Side-chain replacements in a nanobody designed against LolB

The target was the outer-membrane lipoprotein LolB from Moraxella lincolnii, with this sequence: MALSAVLSASWLVGCQSTPNTTASNMPAQTVSDIKASEIKASEITASDMTPLTPIKPDKFALLGKIGMVNTSNNQAGSAFYAWGQEQDRFTIELQGALGLGLTTITYNGSTAMLKNARIGTMTAPTPEALLLQATNWQAPISHLPYWLSGSPAPSDTTQHQDEHGRLTQAVNGEWTAHFTYPNDVKHHHDTRLDGYPYALPNQITATHANGSKLTMSIRHQ

The starting nanobody, numbered sequentially along its chain, was: QVQLVESGGGLVQPGGSLRLSCVASGFTFRIYTMNWFRQAPGKEREFVAGVSGGFGNTYYADSVKGRFTVSRDDAKNTVYLQMNSLKPEDTGVYYCKREDMPSGDDLWGQGTQVTVSS

All structures and binding outcomes described here came from computed predictions of the interface, not from measurement.

Variant 1. T28Y replaced a CDR1 threonine that lay against the target's Lys59 and Glu86 and hydrogen-bonded to Glu86. Swapped into the starting design, it greatly boosted predicted binding. Tyrosine gave up the side-chain hydrogen bond but kept the backbone one and added contact with the target's Phe60. The ring probably covered this strand surface more fully than threonine could. This variant became the parent sequence.

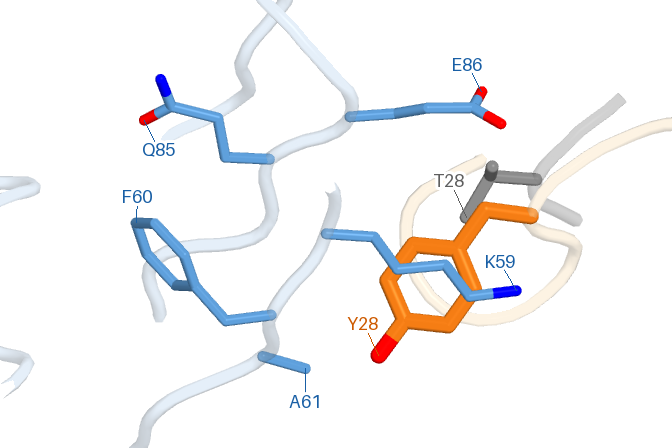
T28Y is shown near Lys59, Phe60 and Glu86, with the old side chain gray, the new one orange and target residues blue. These views use one predicted model apiece and draw its polar contacts as dashes; only those that persist from model to model count as bonds in the text.

Variant 2. S52T added a methyl group to a CDR2 serine that hydrogen-bonded to the target's Glu93. Applied to the parent sequence, it was predicted to be about neutral for binding. Threonine kept the bond and also rested against Glu93, suggesting that the methyl was accommodated but added little. Serine was retained.

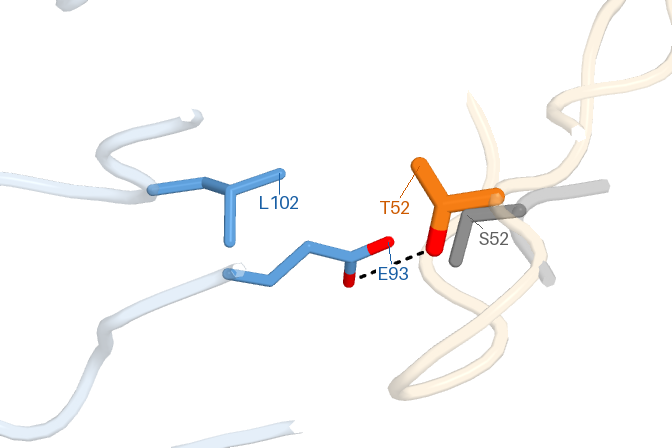
S52T is shown with the target's Glu93 and Leu102.

Variant 3. I31T replaced a CDR1 isoleucine that lay across the target's Gly84, Gln85 and Glu86. The variant's modelled grip was looser than before. Threonine reached only Gly84. Glycine has no side chain and leaves room on a strand for a partner to fill, which the smaller, more polar threonine probably did less well. Isoleucine stayed.

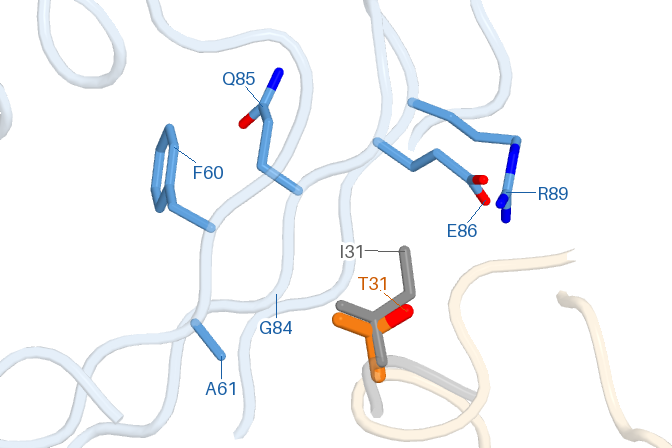
I31T is shown beside the target's Gly84, Gln85 and Glu86.

Variant 4. R30Y changed a CDR1 arginine that touched the target's Ala61 and Gln221. The computed outcome for binding was essentially no change. Tyrosine kept Ala61 and met Gly84 instead of Gln221, while nearby contacts came and went. The positive charge therefore seemed dispensable, but the ring offered no net gain and was not adopted.

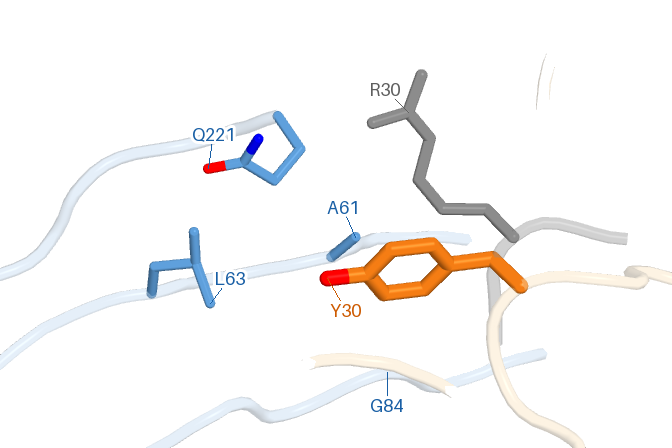
R30Y is shown with the target's Ala61, Gly84 and Gln221.

Variant 5. F55E put an acid in place of a CDR2 phenylalanine that nestled among the target's Leu63, Phe80, Tyr81, Ala82, Glu93, Leu94 and Gln95, with a backbone hydrogen bond to Glu93. Taking it on cost the binder a great deal of predicted binding, and no reliable arrangement of the complex emerged. Burying a carboxylate on a largely nonpolar patch, next to the acidic Glu93, was probably unfavorable. The replacement was dropped.

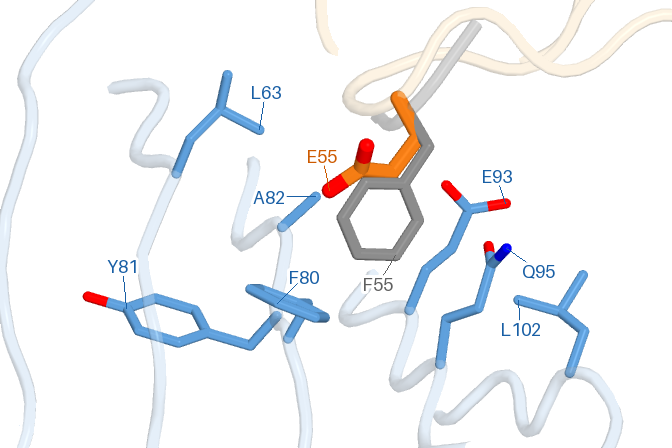
F55E is shown laid onto the earlier design's pose, near the target's Leu63, Phe80, Ala82 and Glu93.

Variant 6. Y59F removed the hydroxyl from a CDR2 tyrosine that only grazed the target's Glu93 and Leu102. Relative to the parent sequence, predicted affinity was neither raised nor lowered appreciably. Phenylalanine settled against the target's Leu102, but this position seemed too peripheral for the hydroxyl to matter much. Tyrosine was kept.

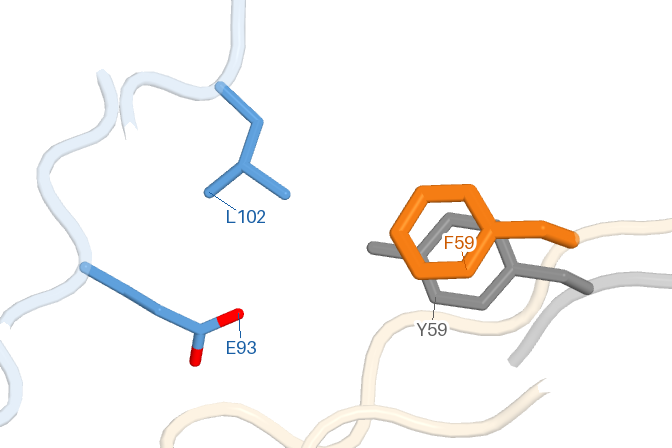
Y59F is shown with the target's Glu93 and Leu102.

Variant 7. Y28D replaced the binder's tyrosine that covered the target's Lys59, Phe60 and Glu86. Swapped into the parent sequence, it severely impaired predicted binding, and the binder could not be placed with confidence. Aspartate might in principle have paired with Lys59, but it removed the ring and brought negative charge toward Glu86, either of which could have contributed. Tyr28 remained.

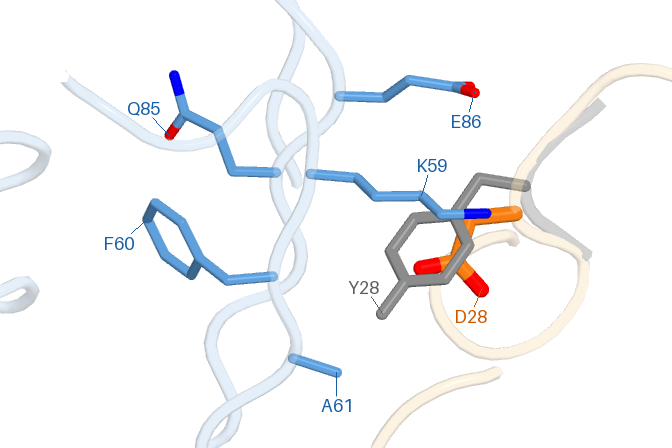
Y28D is shown near the target's Lys59, Phe60 and Glu86.

Variant 8. F55W and P102A were made together. The binder's Phe55 occupied the patch around the target's Phe80 and Ala82, and its CDR3 Pro102 touched the target's Asn108, Thr111 and Met113. The pair was predicted to be roughly neutral for binding. Tryptophan preserved the phenylalanine's contacts except Leu94, alanine reached only Asn108, and the binder's Met101 gained the target's Thr91. The patch apparently had room for a larger ring, although opposing effects of the two replacements could have cancelled. Neither was carried forward.

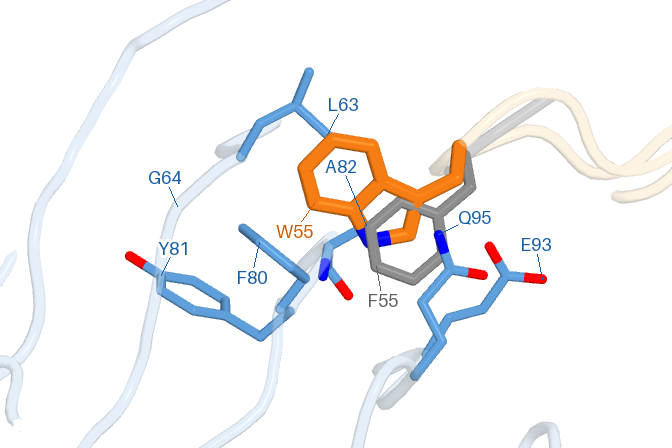
F55W is shown among the target's Leu63, Phe80, Tyr81, Ala82, Glu93 and Gln95.

Variant 9. F55S shrank the binder's phenylalanine, which spanned the target's Leu63, Ala82 and their neighbors, to a small polar residue. The variant's predicted grip was far looser than before, with no dependable binding geometry. Because serine is uncharged, this suggested that losing nonpolar bulk was damaging even without the charge that glutamate had introduced. The parent sequence was unchanged.

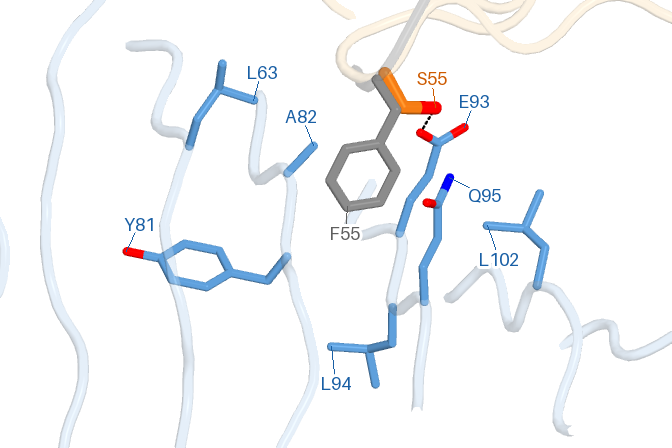
F55S is shown near the target's Leu63, Tyr81, Ala82 and Glu93.

Variant 10. F55I exchanged the same binder ring, seated beside the target's Phe80, Tyr81 and Ala82, for an aliphatic side chain. The computed outcome was a steep decline in binding, and the position of the binder was left uncertain. Hydrophobicity alone was evidently insufficient. Isoleucine branches at its beta carbon, right beside the backbone, and that shape may have fitted poorly. Phenylalanine stayed.

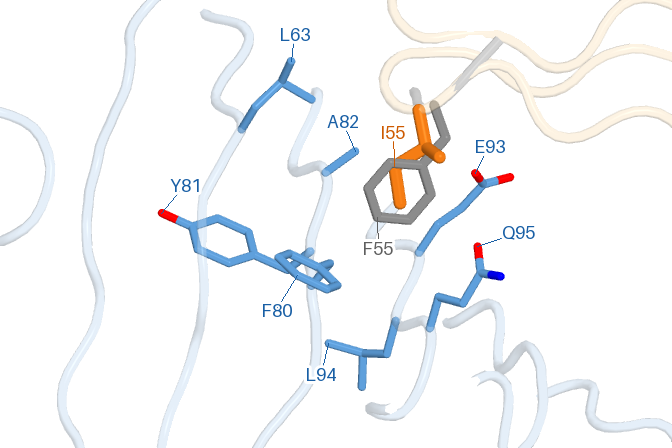
F55I is shown with the target's Leu63, Phe80, Tyr81, Ala82 and Glu93.

Variant 11. Y28H and Y32W altered two CDR1 tyrosines. Tyr28 lay on the target's Lys59, Phe60 and Glu86, whereas Tyr32 only brushed Glu86 and Arg89. Taking on both brought a large loss of predicted binding. Yet histidine kept the tyrosine's contacts and added a hydrogen bond to the backbone of the target's Gln85, and tryptophan still skimmed Glu86. The contacts did not explain the loss, and neither replacement could be blamed alone. Both were discarded.

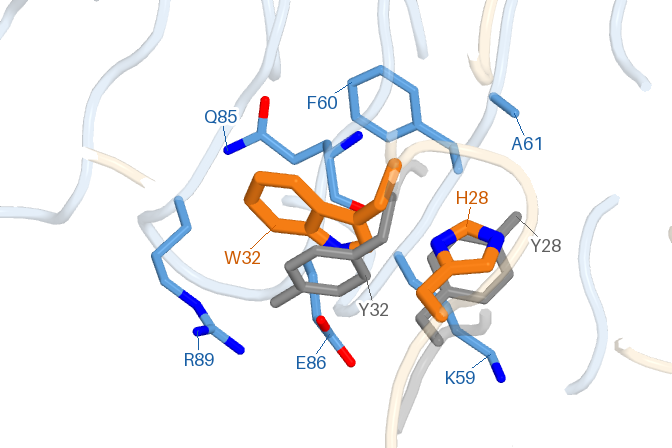
Y28H and Y32W are shown with the target's Lys59, Phe60, Gln85, Glu86 and Arg89.

Variant 12. N57D charged a CDR2 asparagine that hydrogen-bonded to the target's Gln95. Predicted affinity stayed about level with that of the parent sequence. Aspartate lost the bond and sat near the like-charged Glu93 of the target, while the binder's Arg30 let go of Ala61 and Gln221. That this cost so little suggested that position 57 bore little of the load. Asparagine was retained.

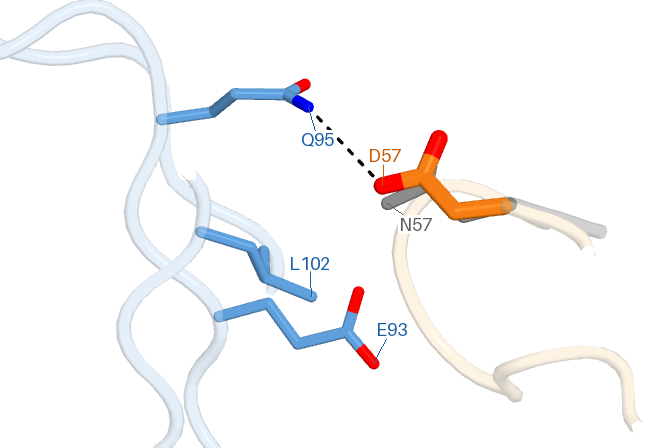
N57D is shown with the target's Glu93, Gln95 and Leu102.

Variant 13. F55L replaced the binder's phenylalanine on the patch formed by the target's Leu63, Phe80, Tyr81, Ala82 and Glu93 through Gln95. Swapped into the parent sequence, it did not appreciably alter predicted binding. Leucine touched only Ala82 and Glu93 but preserved the backbone hydrogen bond, so a ring was not essential. Like phenylalanine and tryptophan, and unlike isoleucine, leucine branches at the gamma carbon, which may have let it supply nonpolar bulk without crowding the backbone. It was not adopted.

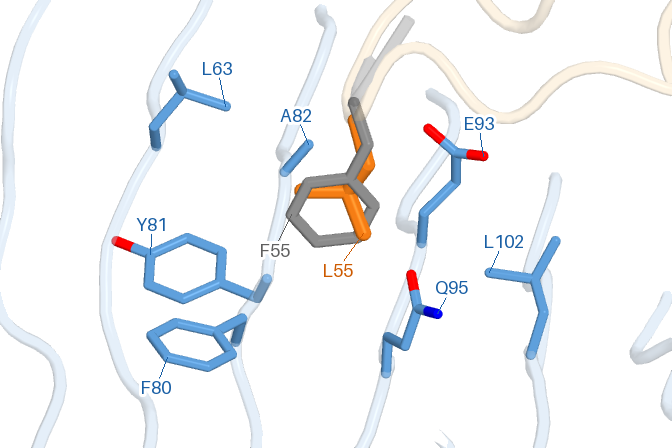
F55L is shown near the target's Leu63, Phe80, Ala82 and Glu93.

Variant 14. N57Y put a ring in place of the binder's asparagine that bonded to the target's Gln95. It was predicted to be about neutral for binding. Tyrosine also hydrogen-bonded to Gln95 and leaned on it and on the target's Leu102, while the binder's Phe55 lost touch with Leu94. As with aspartate, the position seemed permissive, and extra contacts brought no evident benefit. The parent sequence stood.

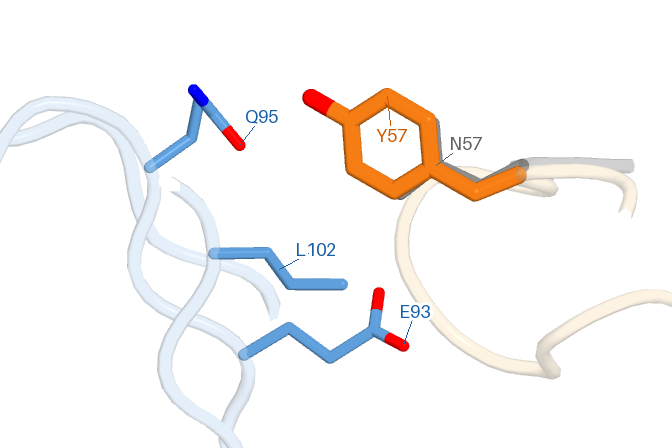
N57Y is shown beside the target's Glu93, Gln95 and Leu102.

Variant 15. D100Y and P102L changed CDR3 together. The binder's Asp100 formed a salt bridge with the target's Arg89, and its Pro102 touched the target's Asn108, Thr111 and Met113. The variant's modelled grip was tighter than before. Tyrosine lay against Arg89 and Asn108 and hydrogen-bonded to the target backbone at Phe90 and Tyr107. Leucine contacted Asn108 and Met113, and the binder's Met101 also reached Met113. Close packing and backbone bonds may have outweighed the salt bridge, since exposed ion pairs compete with water, but the credit could not be divided. Both replacements entered the parent sequence.

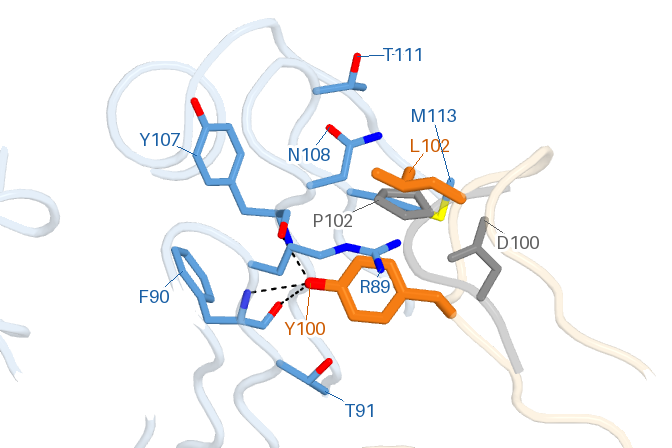
D100Y and P102L are shown with the target's Arg89, Phe90, Tyr107, Asn108 and Met113.

Variant 16. G54I added a side chain to a CDR2 glycine that made only glancing contact with the target's Leu63, Ala82 and Glu93. The computed outcome for binding was a decline. Isoleucine pressed against the target's Ala61, Leu63, Ala82 and Trp83, and the binder's Glu99 gained a salt bridge to Lys115. However, the binder's Ser52 lost its bond to Glu93, and its Arg30 traded packing on Ala61 and Gln221 for a hydrogen bond to Gln221. The added bulk may have displaced the loop or strained a turn suited to glycine, which was kept.

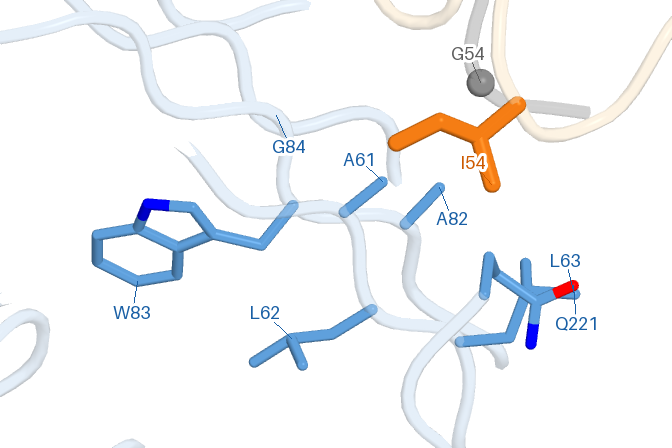
G54I is shown among the target's Ala61, Leu63, Ala82 and Trp83.

Variant 17. Y28L substituted an aliphatic residue for the binder's tyrosine over the target's Lys59, Phe60 and Glu86. Taking it on produced a large loss of predicted binding, and no trustworthy model of the complex was obtained. The site seemed to want more than nonpolar bulk, perhaps tyrosine's combination of a flat face and a polar tip. Tyr28 was retained.

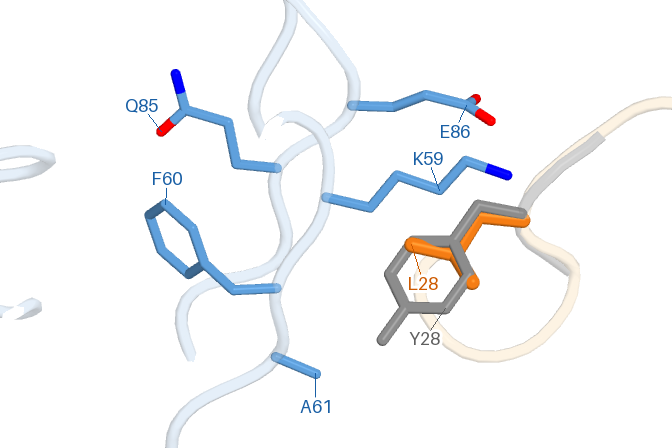
Y28L is shown near the target's Lys59, Phe60 and Glu86.

Variant 18. I31L moved the branch point of the CDR1 isoleucine that rested on the target's Gly84, Gln85 and Glu86. Relative to the parent sequence, predicted affinity was raised. Leucine kept Gly84 but turned toward the target's Arg89, Phe90 and Thr91, with a backbone hydrogen bond to Thr91. The binder's Tyr28 picked up Gln85, although its Tyr32 lost a bond to Glu86. Together with the threonine result, this suggested a preference for a nonpolar side chain shaped to span neighboring strands. The replacement was carried forward.

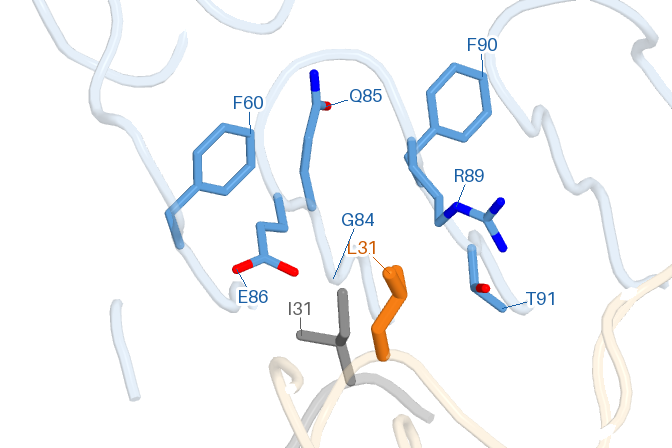
I31L is shown with the target's Gly84, Arg89, Phe90 and Thr91.

The best design overall combined T28Y, I31L, D100Y and P102L. It had a confidently modelled interface and was predicted to bind far better than the starting nanobody. Its sequence was: QVQLVESGGGLVQPGGSLRLSCVASGFYFRLYTMNWFRQAPGKEREFVAGVSGGFGNTYYADSVKGRFTVSRDDAKNTVYLQMNSLKPEDTGVYYCKREYMLSGDDLWGQGTQVTVSS

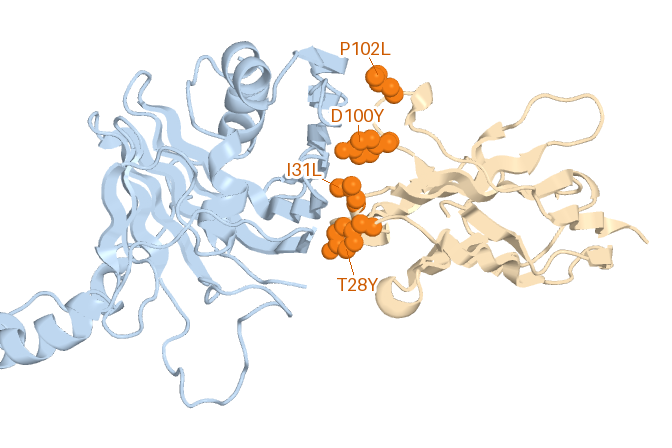
The final complex is shown with the target pale blue, the binder pale orange and the side chains that differ from the start as orange spheres.

Overall, the predictions favored a binder that covered LolB's strands with well-shaped aromatic and nonpolar side chains from all three CDRs. In CDR1, they favored tyrosine at position 28, over the target's Lys59, Phe60, Gln85 and Glu86, and leucine at 31, between Gly84 and Thr91. In CDR2, position 55 needed nonpolar bulk without beta branching on the patch around the target's Ala82. Phenylalanine served, as did leucine and, in a paired replacement, tryptophan. In CDR3, Tyr100 and Leu102 were favored as a pair, flanking Met101 and covering the target from Arg89 to Met113. Binder positions 30, 52, 57 and 59 accepted the replacements tried without gain.

The predictions argued against aspartate or leucine at binder position 28, His28 combined with Trp32, threonine at 31, isoleucine in place of Gly54, and glutamate, serine or isoleucine at 55. They favored fit at the sensitive positions over simply adding contacts or hydrophobicity.